# Mutating a minibinder against an Alcaligenaceae response regulator

The target is a response regulator from Alcaligenaceae, possibly just one domain of it.

Target sequence: MYKVLLIEDDSFKALNIREFICKVIETAVFDEVGSLVDAIDRVNSSVYDLIMVDMAIPSHQSLPGGGAPMSLLSGGLEILLELKALGRKDPCVVVTQFHEVEVSGVHYPVRDAAAAISALIDCEVLECIEYSEENEAWKTAIAKIIK

Starting minibinder, 94 residues: VRREILERIAEKLIELALRAILEKLKKGGLSPEDNRELQRFLRAPHSFYTLLEKNPNPDEEDLEELIEEFIDFLRAMGVTEEEIEEVIEGVESQ

The site combines helical surface with loops. It offers hydrophobic side chains (target V37, I40, M70, L81, L120, I121) and acidic ones (target D38, D41, E78, E82), which the binder meets mainly with its first two helices.

Nothing here is measured: all structures and outcomes are computed predictions. Every mutation is in the binder, and each mutant is built on and compared with the best so far, the working design.

## 1. A44D

Binder A44, in helix 2, has no lasting contact with the target. The mutant is a far poorer predicted binder and is dropped. It has no reliable placement, so contacts offer no explanation, though aspartate may destabilize the helix.

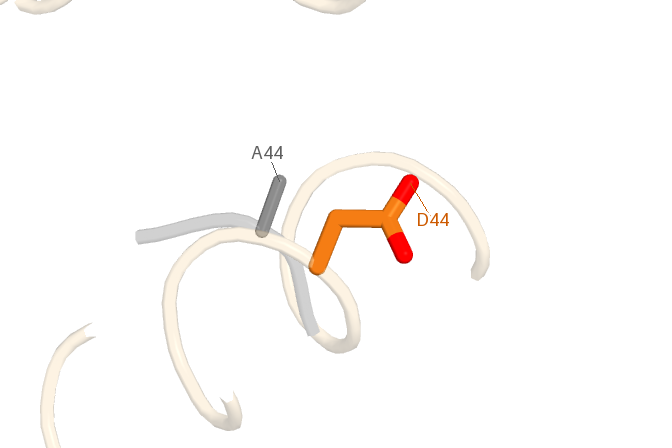
A44D laid onto the earlier pose, with the old side chain gray, the new one orange and no target residue (blue in close-ups) near enough to draw. Dashes in these pictures mark polar contacts in a single prediction; the text counts only contacts that most of the models share.

## 2. L18I, P45A

Binder L18 in helix 1 rests against target E78, which P45 in helix 2 only grazes. The modelled interface improves, and this becomes the working design.

Both positions keep their contacts. Binder H46 gains a hydrogen bond to the target V37 backbone and Y49 reaches target E78, while L52 loses its backbone bond to target G67. Either mutation could be subtly reseating the helices.

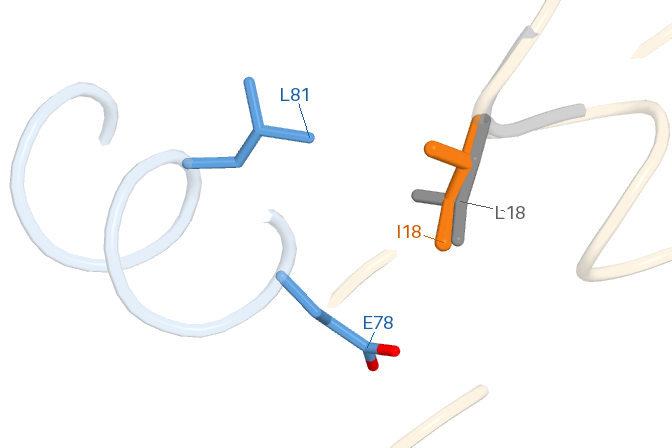
L18I beside target E78 and L81.

## 3. L25T, L42N

Binder L25 in helix 1 lies against target K84, L120 and I121; L42 in helix 2 brushes target E78, L81, E82 and A85. Predicted binding is much weaker, and the pair is discarded.

No dependable pose emerges. Smaller polar residues probably cover this partly hydrophobic surface poorly, but either could be responsible.

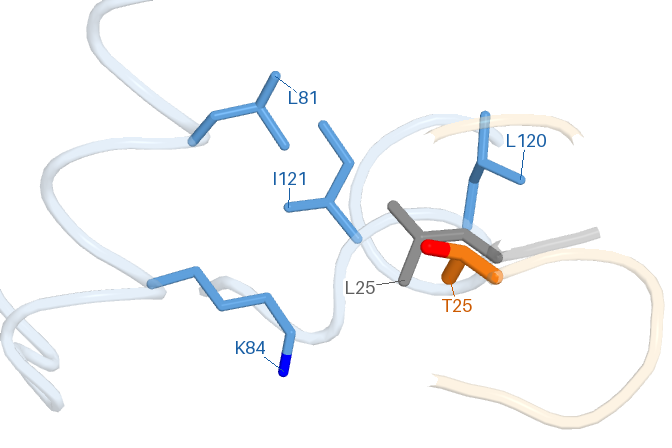
L25T with target L81, K84, L120 and I121.

## 4. I18T, E53D, K54S

Binder I18 contacts target E78. In helix 2, E53 touches target H60, bonds to the Q61 backbone and sits near the like-charged D38, while K54 has no steady partner. The mutant is a poorer predicted binder and is not kept.

T18 only skims target L81. D53 trades target H60 for V37, and S54 remains unengaged. Binder Y49 and P56 lose target L72 and G66, respectively. Reduced hydrophobic bulk at 18 is a plausible cause.

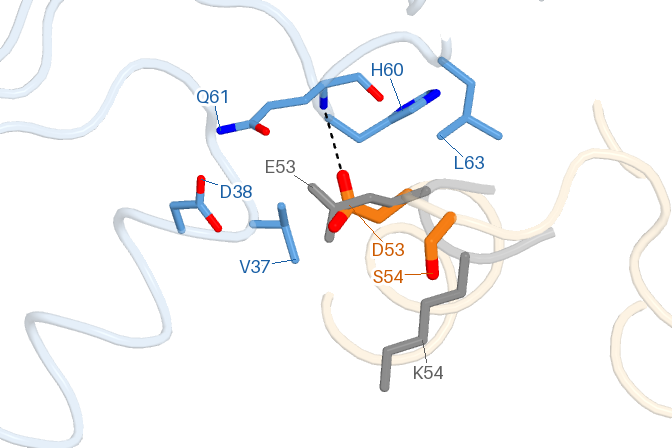
E53D and K54S near target V37, D38, H60, Q61 and L63.

## 5. E53D

This time only binder E53, beside target D38, H60 and Q61, is shortened. Predicted binding is essentially unchanged, so the working design stands.

D53 meets target V37 and loses H60 and Q61, with its charge still near D38. This tolerance points to I18T or K54S as the likelier liability in mutant 4.

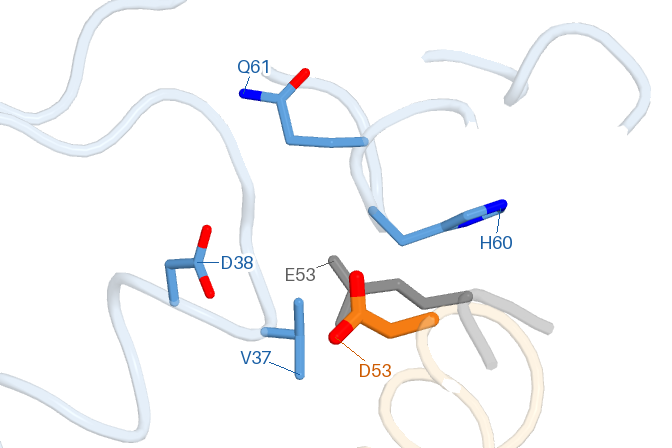
E53D among target V37, D38, H60 and Q61.

## 6. E53N, P56W

Binder E53, next to target D38, H60 and Q61, loses its charge, and P56, a loop residue against target G66, becomes tryptophan. The modelled interface deteriorates sharply, and both are dropped.

The binder's position is uncertain. Tryptophan may crowd the target loop or loosen the binder's own, though E53N could also contribute.

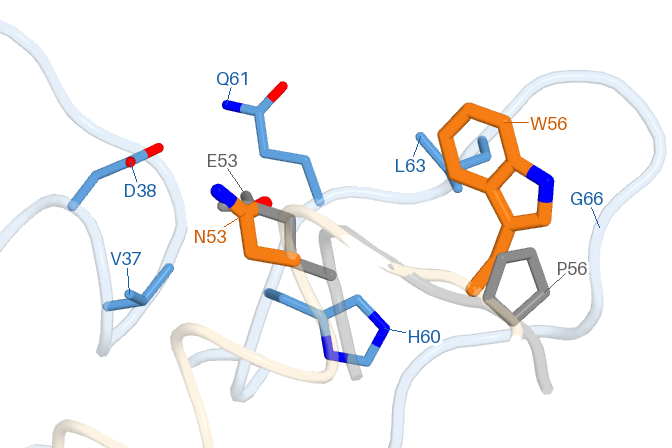
E53N and P56W with target D38, H60, Q61, L63 and G66.

## 7. I18W, L38R

Binder I18 sits against target E78, and L38 in helix 2 lightly touches target A85. This mutant is predicted to bind far more weakly and is set aside.

No convincing complex forms. Either larger side chain might prevent a close fit.

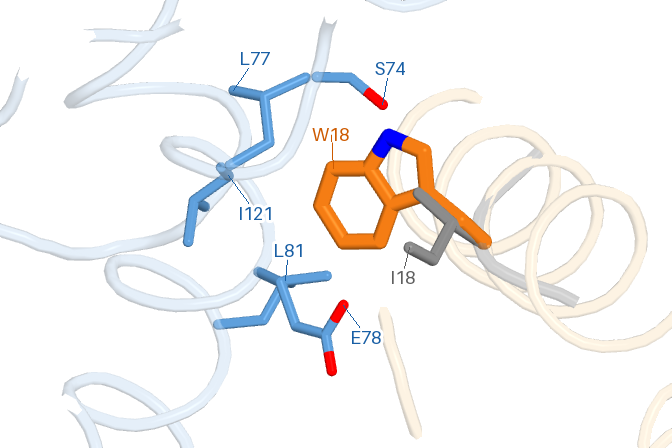
I18W laid onto the earlier pose, near target L77, E78, L81 and I121.

## 8. K26A

Binder K26 in helix 1 grazes target S104, V106 and L120. The mutant is a better predicted binder and takes over as the working design.

A26 just brushes target L120, and binder P56 loses target G66. No new contact explains the gain. Alanine may help by stabilizing the helix and removing a flexible charge from a hydrophobic edge.

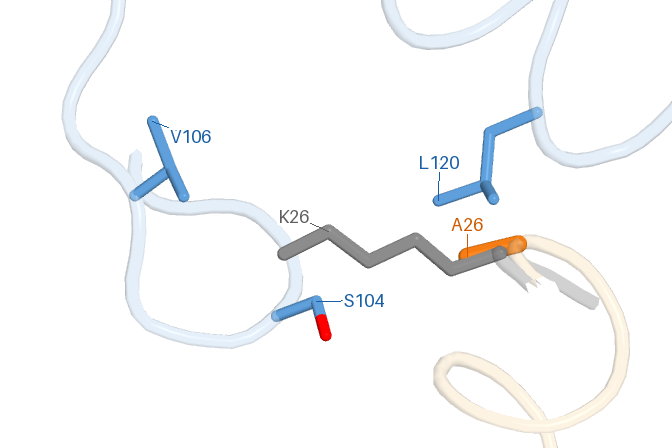
K26A beside target S104, V106 and L120.

## 9. S31T, L66H

Neither binder S31, in a loop, nor L66, in helix 3, consistently touches the target. The modelled interface holds level, and neither is carried forward.

Both positions stay out of contact, which probably accounts for the tolerance. Binder E53 picks up a hydrogen bond to the target Q61 backbone.

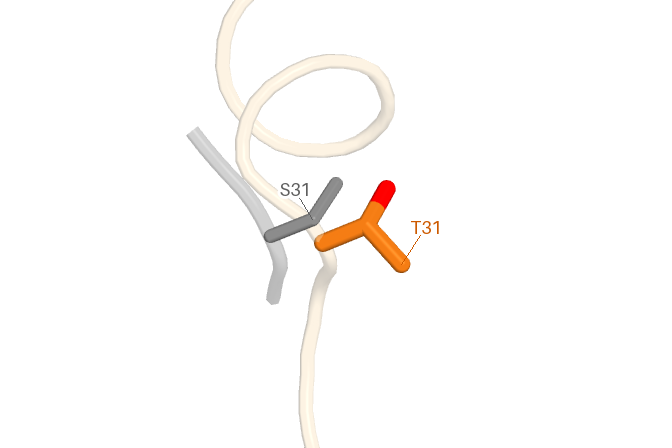
S31T, with no target residue close enough to draw.

## 10. E11A, L30I, L52N

Binder E11 in helix 1 leans on target M70, loop residue L30 skims target K84, and L52 in helix 2 contacts target H60. The mutant is predicted to bind more tightly and becomes the working design.

A11 only brushes target M70, I30 settles against target K84, and N52 forms a backbone-to-backbone hydrogen bond with target G67. Binder P56 regains target G66, while L25 and L42 lose target I121 and E82, respectively. Closer loop contacts may help, but no single mutation can be credited.

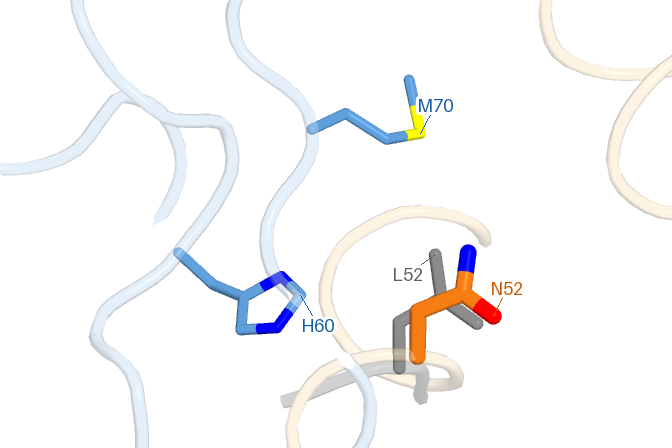
L52N near target H60 and M70.

## 11. E23G, L38K, K54R

Binder E23 in helix 1 grazes target S104, L38 now rests on target A85, and K54 skims target G65 and G66. The result is a much poorer predicted binder, and it is discarded.

The binder docks differently. G23 has no steady partner, K38 bonds to the target A119 and L120 backbone and pairs with D122, and R54 pairs with target E82. These salt bridges apparently cannot make up for the original fit.

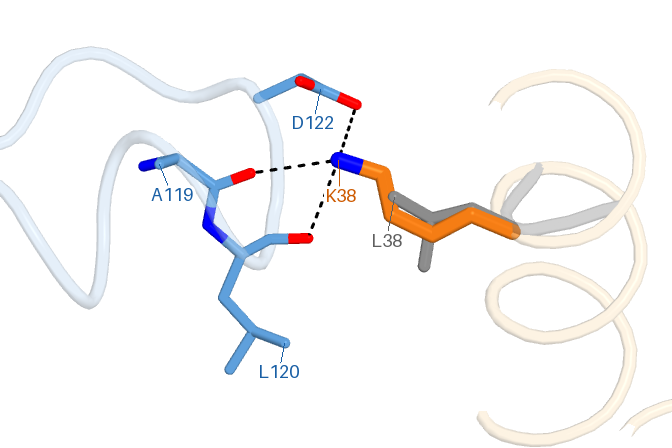
L38K with target A119, L120 and D122, the old binder laid onto the new pose.

## 12. L38F

Binder L38, against target A85, becomes aromatic. The modelled interface deteriorates, so leucine stays.

F38 finds no steady contact and binder I30 loses target K84, although L42 gains target L81. With arginine and lysine also appearing in poorer mutants, leucine's size and shape seem to suit this spot.

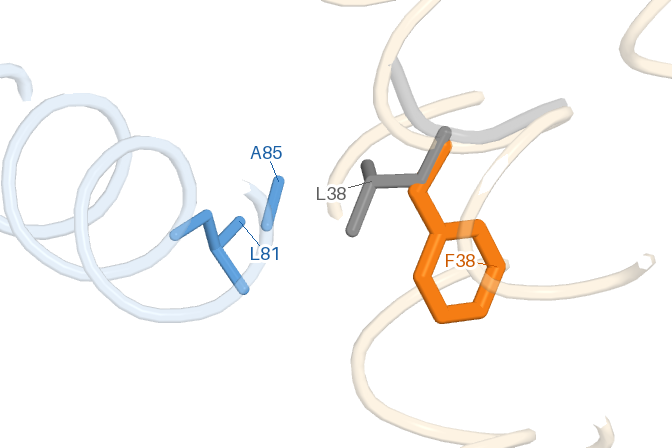
L38F near target L81 and A85.

## 13. F73I

Binder F73 in helix 3 makes no steady target contact. Predicted binding weakens greatly, and the mutation is dropped.

I73 makes none either. Binder L42 gains target L81 and E82 and E53 loses target L63, which hardly explains the result. Phenylalanine may support the binder's core and so position its binding helices.

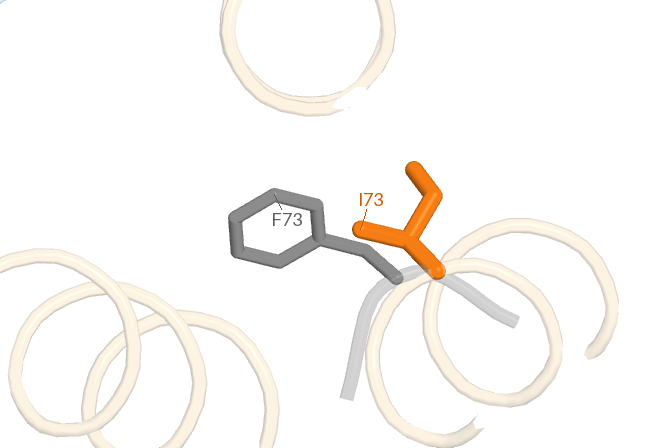
F73I, with no target residue within drawing range.

## 14. A11E, Q39K, N52L

Binder A11 brushes target M70, Q39 in helix 2 touches target A85 and bonds to its backbone, and N52 bonds to target G67. The mutant is predicted to bind about as well, and the working design is unchanged.

E11 has no steady partner, K39 keeps target A85 without the hydrogen bond, and L52 returns to target H60. Reversing two mutations from mutant 10 at little cost hints that L30I matters, though Q39K clouds the comparison.

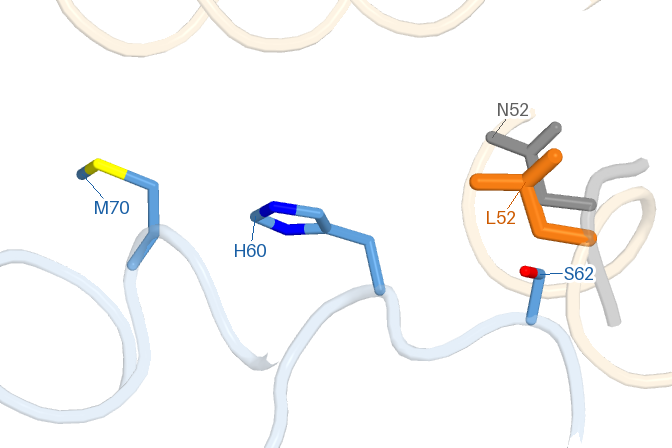
N52L with target H60, S62 and M70.

## 15. Q39W, Y49V, N55Q

Binder Q39 engages target A85. Y49 in helix 2 nestles among target L36, V37, S59, M70, L72 and E78, hydrogen-bonding to the last, and loop residue N55 grazes target G66 and G67. The modelled interface deteriorates severely, and none is kept.

No trustworthy pose remains. Y49V is the leading suspect, since valine can neither fill tyrosine's space nor supply its hydroxyl, but it is not tested alone.

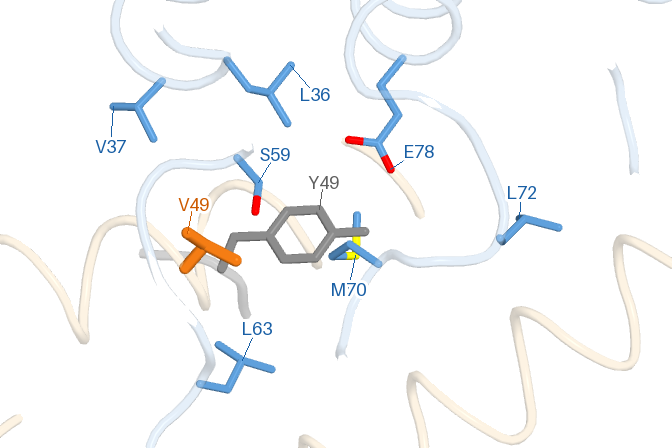
Y49V among target L36, V37, S59, M70, L72 and E78.

## 16. L25Q, R43Q, K54R

Binder L25 contacts target L120, R43 in helix 2 forms a salt bridge with target E82, and K54 skims target G65 and G66. The mutant is predicted to bind more weakly and is dropped.

Q25 only brushes target K84, L120, I121 and D122, Q43 loses the salt bridge, and R54 behaves much like lysine. The weakened hydrophobic contact and missing charge pair are both plausible costs.

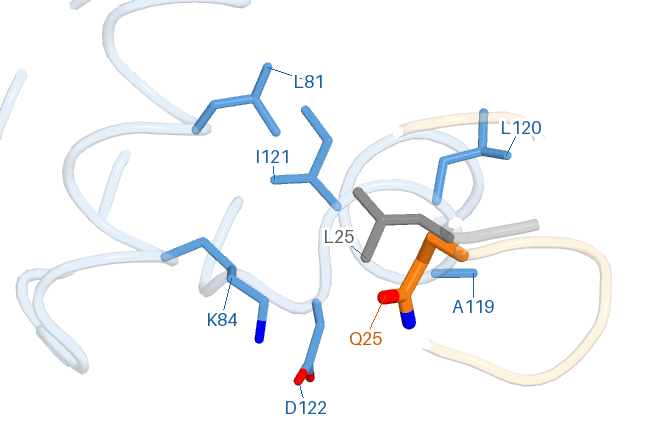
L25Q near target K84, L120, I121 and D122.

## 17. A26K, N35D, N52L

Binder A26 brushes target L120, N35 in helix 2 bonds to the target A85 backbone, and N52 bonds to target G67. This is a poorer predicted binder, and it is not adopted.

K26 again grazes target S104, V106 and L120. L52 touches target M70 and keeps the G67 bond, which therefore needs no asparagine. D35 loses its bond, binder L38 and Q39 lose their contact and bond at target A85, and I30 leaves target K84. Undoing K26A probably hurts, as may aspartate's inability to donate a side-chain hydrogen bond.

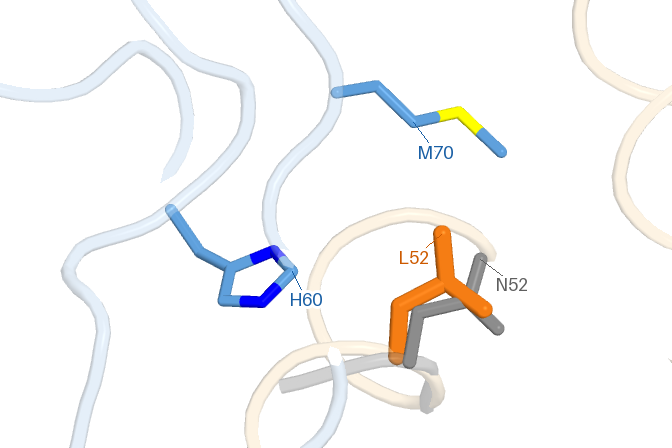
N52L beside target H60 and M70.

## The final design

Mutant 10 is the best overall, carrying E11A, L18I, K26A, L30I, P45A and L52N. It is a far better predicted binder than the start, with a confidently modelled interface.

Final sequence: VRREILERIAAKLIELAIRAILEKLAKGGISPEDNRELQRFLRAAHSFYTLNEKNPNPDEEDLEELIEEFIDFLRAMGVTEEEIEEVIEGVESQ

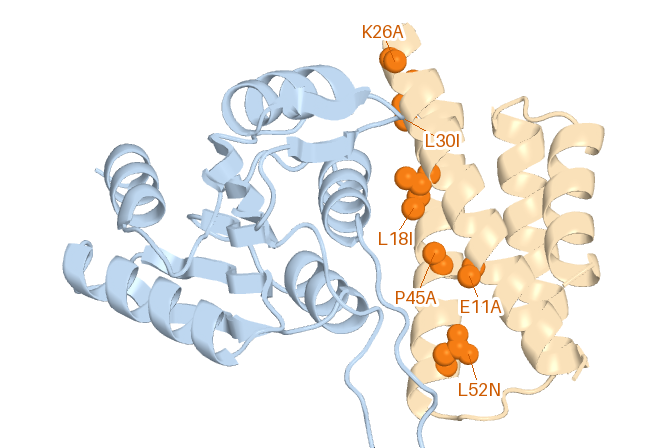
The final complex, target pale blue and binder pale orange, with side chains that differ from the start as orange spheres.

## What this target wants

The predictions favor aliphatic side chains at binder 18, 21, 22 and 25, covering target L81, L120 and I121, with a small alanine at 26. Around target K84 and A85, they favor binder I30 and L38, with hydrogen-bond donors at 35 and perhaps 39. On helix 2, the favored design retains R43 for target E82, H46 for target D41, F48 for target M70, and Y49 for the hollow by target V37, L72 and E78. Many of these are tested only in groups or not at all. Binder 52 and 53 appear more forgiving.

The predictions argue against aspartate at binder 44, phenylalanine at 38 and isoleucine at 73. Less directly, they disfavor polar residues at 18, 25 and 42, charges at 38, tryptophan at 18 or 56, and a small residue at 49.